# Substitutions in an antibody Fv against barrier-to-autointegration factor 1

The antibody covered a largely helical surface of barrier-to-autointegration factor 1, a small DNA-binding protein. A hydrophobic patch on that surface lay beside a short polar loop and a cluster of charged side chains. All structures and binding outcomes here were computed, and none was measured.

Target sequence: MSSTSKKHQSFCSEPMKGKPVTALPGIGPGCASQLQSQGYHKATDVFGHYLTVNENRNEFQDWLKDQSGANAKQQGDCYKAMRDWSDNNL

Starting design: VH: QITLKESGPTLVKPTQTLTLTCTVSGFSLALNLINWIRQPPGKALEWLGVIVLEELKYYNAAFMSRLTITKDNSKNQVVLTMNNMDPVDTATYYCARSTRLSDHYILAYWGQGTLVTVSS VL: DIQMTQSPSSLSASVGDRVTITCKASQDISNLLAWYQQKPGKAPKLLIYDASTRLTGVPDRFSGSGYGTDFTFTISSLQPEDIATYFCQQTKNFNPTFGQGTKLEIK

Numbering is sequential along each chain, and antibody residues are marked heavy or light. Each mutant was built on and compared with the reference, meaning the best design up to that point, initially the starting design.

## Heavy leucine 53 to glycine and tyrosine 105 to leucine

Changing heavy leucine 53 to glycine and heavy tyrosine 105 to leucine was predicted to diminish binding. Heavy Leu53 had only grazed target Trp85, whereas heavy Tyr105 had rested against target Leu51 and Glu55 and hydrogen-bonded through its backbone to target Asn54. The mutant could not be placed reliably on the target. Losing the aromatic ring was a plausible cause, but neither substitution was tested alone.

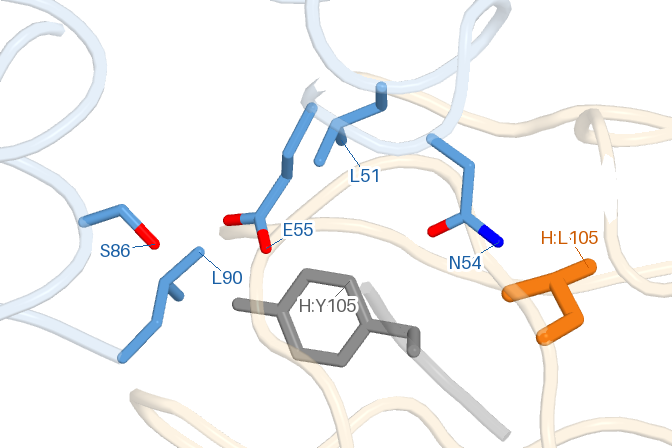
Heavy tyrosine 105 to leucine is overlaid on the reference pose, with the old side chain gray, the new one orange and target residues, including Leu51, Asn54 and Glu55, blue. These views use one predicted model apiece and draw its polar contacts as dashes; only those that persist from model to model count as bonds in the text.

## Light threonine 91 to lysine

Predicted affinity decreased on changing light threonine 91 to lysine. The threonine's backbone had hydrogen-bonded to target Asn54. Lysine offers the same backbone groups, so its length or charge may have been at fault, though no dependable model of the complex emerged to show this.

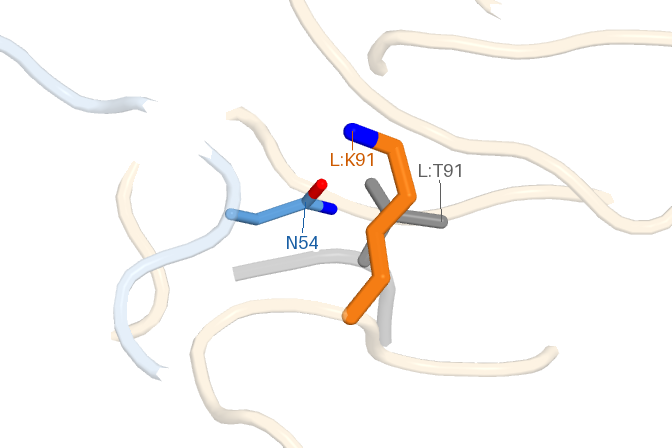
Light threonine 91 to lysine is laid onto the reference pose beside target Asn54.

## Heavy leucine 31 to phenylalanine

The mutant with heavy leucine 31 changed to phenylalanine was predicted to bind about as well as the reference. Leucine had touched target Asn89, and the ring reached Leu90 as well. The added contact brought no evident benefit, and leucine stayed.

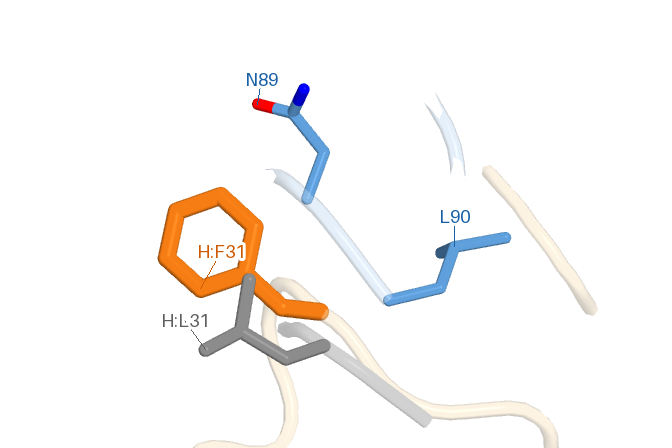
Heavy leucine 31 to phenylalanine appears with target Asn89 and Leu90.

## Heavy alanine 30 to valine and tyrosine 105 to valine

With heavy alanine 30 and heavy tyrosine 105 both changed to valine, the antibody was expected to be a weaker binder. Heavy Ala30 had made no lasting contact, and the mutant's position on the target was uncertain. Valine probably could not span target Leu51 and Glu55 as the tyrosine had, although a second substitution again clouded the cause.

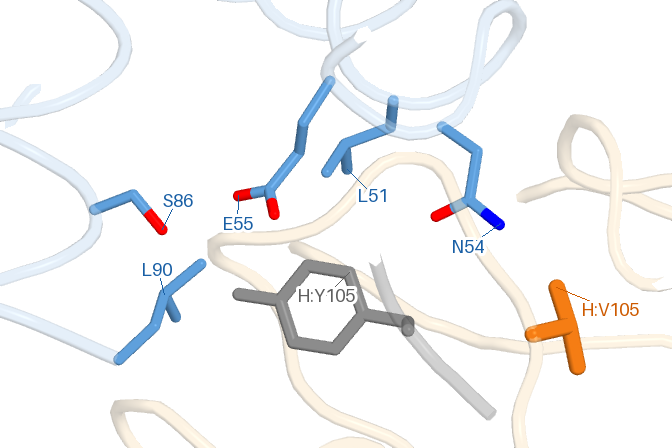
Heavy tyrosine 105 to valine is superimposed on the reference pose near target Leu51, Asn54 and Glu55.

## Heavy arginine 100 to lysine and light lysine 92 to serine

A mutant combining heavy arginine 100 to lysine with light lysine 92 to serine was predicted to bind more weakly. Heavy Arg100 had formed salt bridges with target Glu55 and Asp87 and a hydrogen bond to Ser86, despite the like charge of target Arg83 nearby. Light Lys92 had paired with target Glu59. The new contacts could not be assigned with confidence. Lysine lacks arginine's broad hydrogen-bonding group and serine has no charge, so either substitution could have mattered.

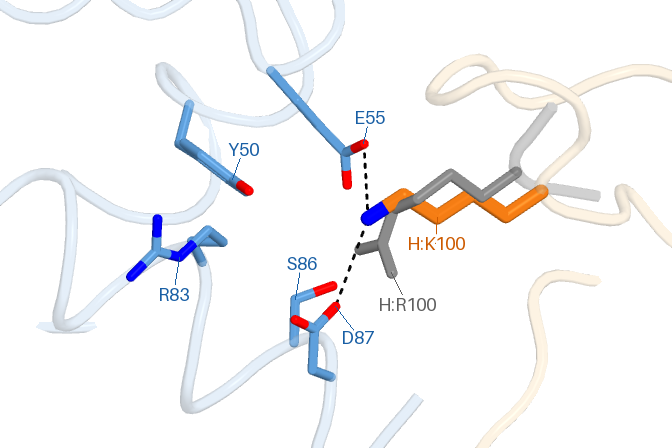
Heavy arginine 100 to lysine is shown among target Glu55, Arg83, Ser86 and Asp87.

## Heavy arginine 100 to tyrosine

On its own, heavy arginine 100 to tyrosine lowered predicted affinity. No trustworthy binding arrangement was found. A neutral ring cannot replace the salt bridges to target Glu55 and Asp87, which was the likely reason.

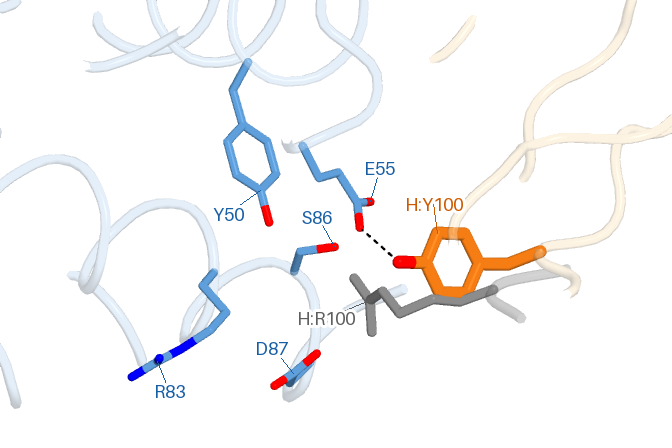
Target Glu55, Arg83, Ser86 and Asp87 are drawn around heavy arginine 100 to tyrosine.

## Heavy arginine 100 to serine

Changing heavy arginine 100 to serine gave a mutant predicted to bind worse, again without a well-defined complex. Serine has neither the charge nor the reach to link target Glu55 and Asp87. Poor results with both small and large replacements suggested that the site depended on arginine's chemistry.

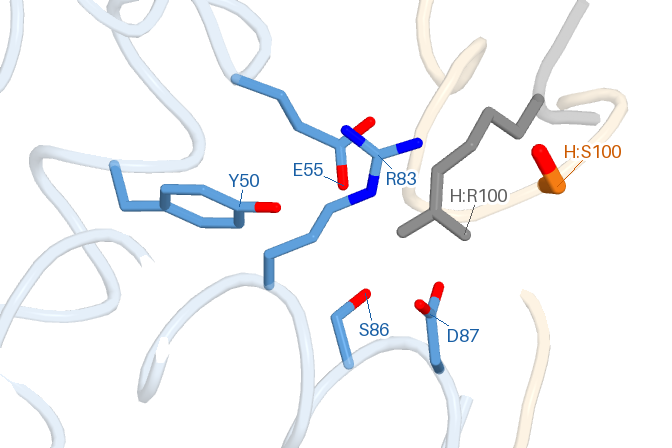
Heavy arginine 100 to serine is placed on the reference pose with target Glu55, Arg83, Ser86 and Asp87.

## Heavy aspartate 103 to serine and light lysine 92 to tyrosine

Heavy aspartate 103 to serine, together with light lysine 92 to tyrosine, left predicted affinity essentially unchanged. Heavy Ser103 traded a salt bridge with target Arg83 for packing and a hydrogen bond with target Glu55. Light Tyr92 gave up the salt bridge to target Glu59, only brushing that residue and Asn54.

Among other shifts, heavy Glu54 gained a salt bridge with target Lys17, while heavy Tyr105 lost its backbone bond to target Asn54. Gains and losses may have cancelled, and the starting design remained the reference.

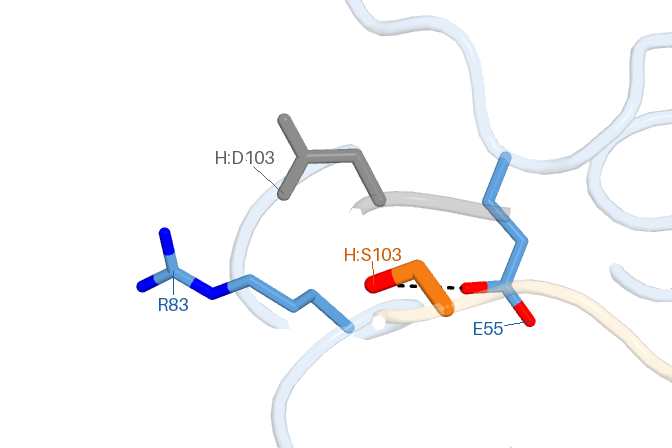
Heavy aspartate 103 to serine appears beside target Glu55 and Arg83.

## Heavy tyrosine 58 to leucine

With heavy tyrosine 58 changed to leucine, the antibody was predicted to bind much more tightly. Tyrosine had lain against target Gly48 and hydrogen-bonded to its backbone, whereas leucine made only glancing contact with target Gly48, Leu51 and Thr52.

These local contacts did not explain the gain. Elsewhere, however, heavy Leu53 now settled against target Trp85 and heavy Arg100 against target Arg83, so the smaller side chain may have let the antibody seat better. This mutant became the reference.

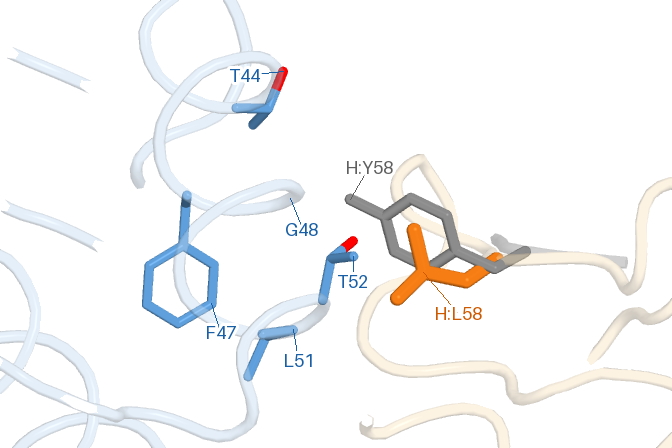
Heavy tyrosine 58 to leucine is shown with target Gly48, Leu51 and Thr52.

## Light asparagine 93 to tyrosine and phenylalanine 94 to alanine

Light asparagine 93 to tyrosine and light phenylalanine 94 to alanine were together predicted to boost binding greatly. The asparagine had scarcely reached target Thr52 and Asn54, but tyrosine lay against target Val53 and Glu59 and hydrogen-bonded to the latter. Light Ala94 kept the phenylalanine's packing and backbone-to-backbone hydrogen bond with target Thr52 but gave up target Leu51. Heavy Leu58 now packed against that leucine and target Gly48.

Removing one ring may have made room for heavy Leu58 while the other ring added fresh contacts, though their shares could not be separated. Both substitutions were carried forward.

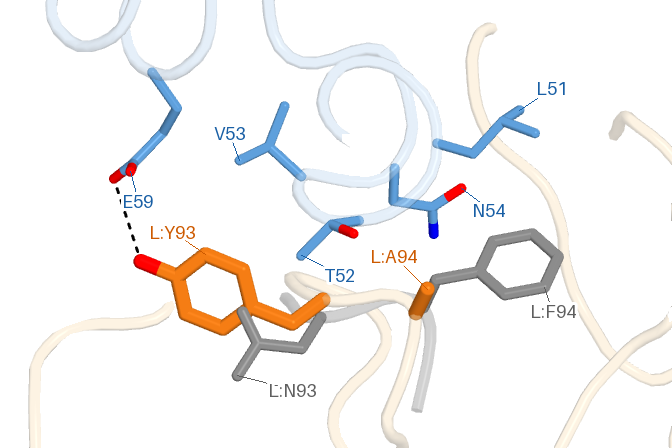
Light asparagine 93 to tyrosine and phenylalanine 94 to alanine are drawn with target Leu51, Thr52, Val53, Asn54 and Glu59.

## Heavy leucine 31 to lysine

Predicted affinity increased when heavy leucine 31 was changed to lysine. In this reference the leucine only skimmed target Asn89 and Leu90, while lysine rested against Leu90. Its flexible carbon chain may have fitted better, with its charge perhaps suiting the end of the target chain, although no salt bridge was seen. Heavy Lys31 joined the reference.

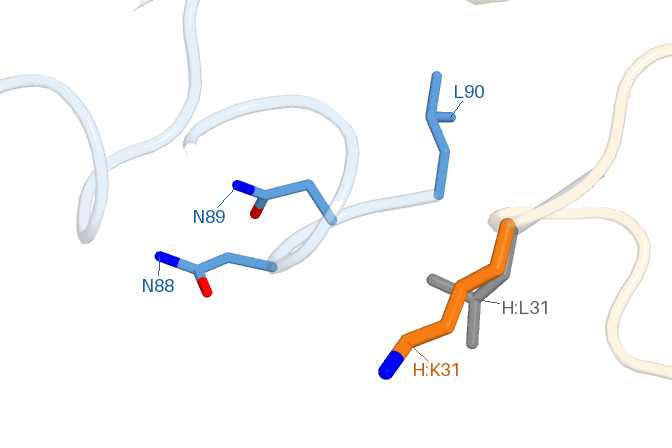
Heavy leucine 31 to lysine appears near target Asn88, Asn89 and Leu90.

## Light tyrosine 93 to leucine

The mutant carrying light tyrosine 93 to leucine was expected to be a weaker binder. Packing against target Val53 and Glu59 and the hydrogen bond to Glu59 gave way to faint contacts with target Thr52, Val53 and Asn54. This single substitution indicated that the tyrosine contributed in its own right, probably through both its ring and its hydroxyl.

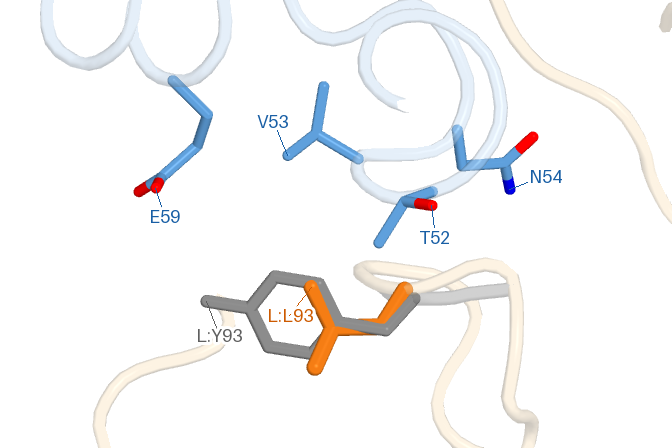
Light tyrosine 93 to leucine is shown with target Thr52, Val53, Asn54 and Glu59.

## Heavy leucine 58 to phenylalanine and light tyrosine 93 to tryptophan

Pairing heavy leucine 58 to phenylalanine with light tyrosine 93 to tryptophan was predicted to diminish binding. Heavy Phe58 still met target Gly48 and Leu51, and light Trp93 still met target Val53 and Glu59, but the hydrogen bond to Glu59 disappeared. That loss, the return of a ring at heavy position 58, or both could have been responsible.

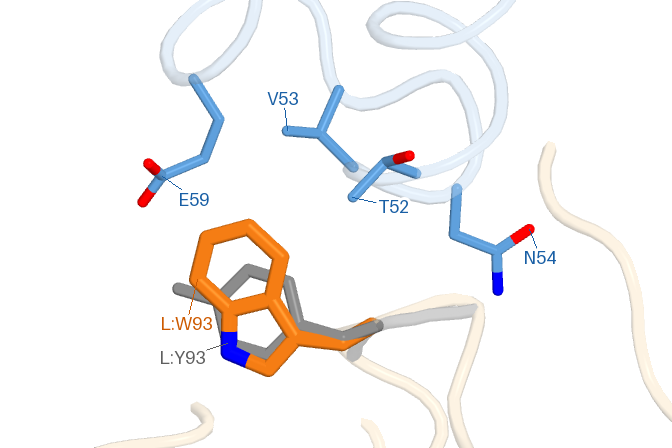
Light tyrosine 93 to tryptophan is pictured beside target Val53 and Glu59.

## Heavy arginine 100 to tyrosine, revisited

Made in the reference containing heavy Lys31, heavy arginine 100 to tyrosine sharply decreased predicted affinity. As before, the mutant had no reliable placement. The improvements elsewhere apparently could not make up for arginine's bonds to target Glu55, Ser86 and Asp87.

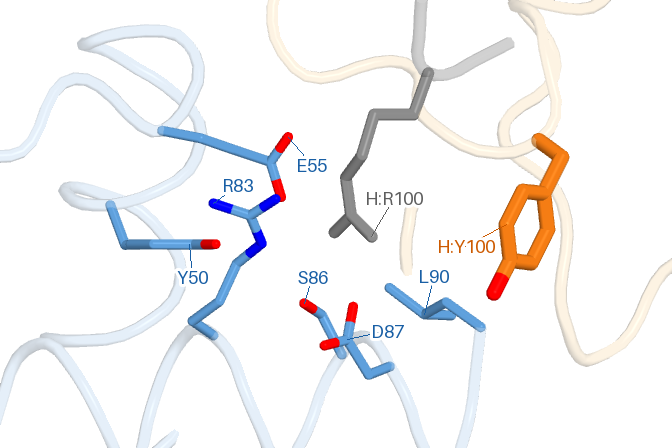
Heavy arginine 100 to tyrosine is overlaid on the reference pose among target Glu55, Arg83, Ser86 and Asp87.

## Heavy lysine 31 to tryptophan

With heavy lysine 31 changed to tryptophan, the antibody was predicted to bind far worse. Contact shifted from target Leu90 to Asn89, a small change for so large a drop. Lost charge or the indole's bulk may have contributed, since the smaller phenylalanine ring had been tolerated in place of leucine in the starting design.

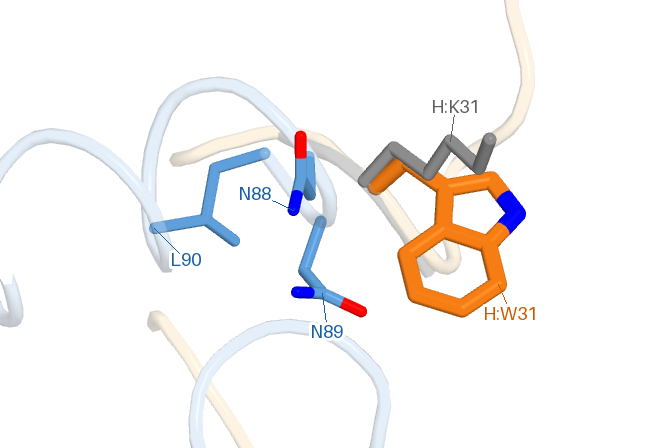
Heavy lysine 31 to tryptophan is drawn with target Asn88, Asn89 and Leu90.

## Heavy valine 52 to isoleucine

Heavy valine 52 to isoleucine made little difference to predicted binding. Both side chains sat against target Leu51 and Leu90, so this hydrophobic patch seemed to accept an extra carbon without rewarding it. Valine was retained.

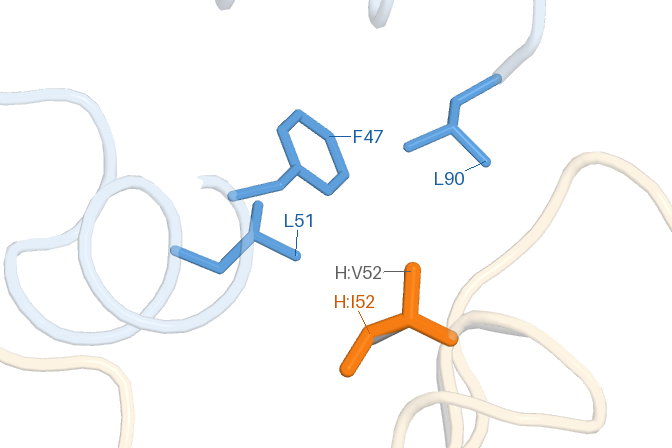
Heavy valine 52 to isoleucine appears with target Phe47, Leu51 and Leu90.

## Heavy arginine 100 to histidine

Changing heavy arginine 100 to histidine produced a mutant predicted to bind much more weakly. Histidine, shorter and mostly uncharged, made no persistent contact with the target. Heavy His104 and Tyr105 rearranged their contacts, gaining hydrogen bonds to target Glu55 and the backbone of target Leu51, respectively, while losing others. These evidently did not replace the arginine's salt bridges.

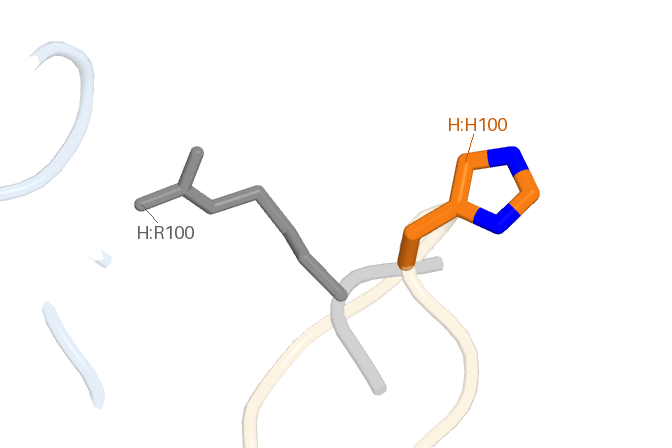
Heavy arginine 100 to histidine is shown with the reference laid onto the mutant's pose and no target residue near enough to draw.

## The resulting design

The best design combined heavy tyrosine 58 to leucine, heavy leucine 31 to lysine, light asparagine 93 to tyrosine and light phenylalanine 94 to alanine. It was predicted to bind far more tightly than the starting design, and its interface was modelled with confidence.

Final design: VH: QITLKESGPTLVKPTQTLTLTCTVSGFSLAKNLINWIRQPPGKALEWLGVIVLEELKLYNAAFMSRLTITKDNSKNQVVLTMNNMDPVDTATYYCARSTRLSDHYILAYWGQGTLVTVSS VL: DIQMTQSPSSLSASVGDRVTITCKASQDISNLLAWYQQKPGKAPKLLIYDASTRLTGVPDRFSGSGYGTDFTFTISSLQPEDIATYFCQQTKYANPTFGQGTKLEIK

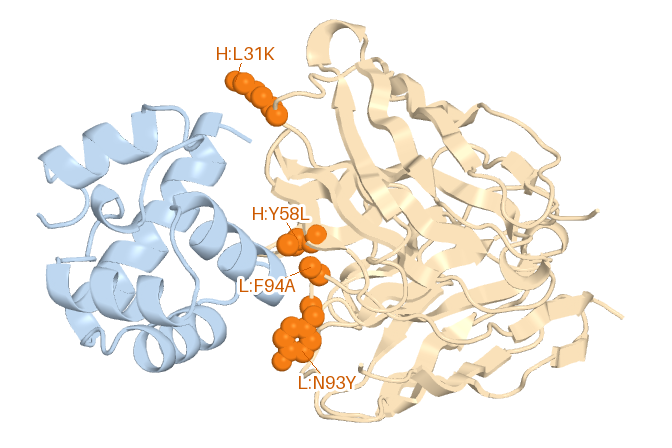
The whole complex is shown with the target pale blue, the antibody pale orange and side chains that differ from the start as orange spheres.

## What this target wants from a binder

The predictions most consistently favored arginine at heavy position 100, linking target Glu55, Ser86 and Asp87. Tyrosine, serine and histidine each lowered predicted affinity there, as did lysine in a double mutant. Tyrosine was preferred at light position 93, where it both packed against target Val53 and hydrogen-bonded to Glu59. Beside it, alanine at light position 94 sufficed to keep the backbone bond to target Thr52.

Over the hydrophobic patch around target Gly48, Leu51 and Leu90, the models favored moderate aliphatic side chains: leucine at heavy position 58 and valine or isoleucine at heavy position 52. Flexible lysine did best at heavy position 31. Around target Asn54, the predictions supported keeping light Thr91 and, less directly, heavy Tyr105, whereas heavy Asp103 and light Lys92 could be replaced together at no clear cost in the starting design.

The predictions argued against tryptophan at heavy position 31, tyrosine at heavy position 58, lysine at light position 91, leucine at light position 93 and, above all, giving up heavy Arg100.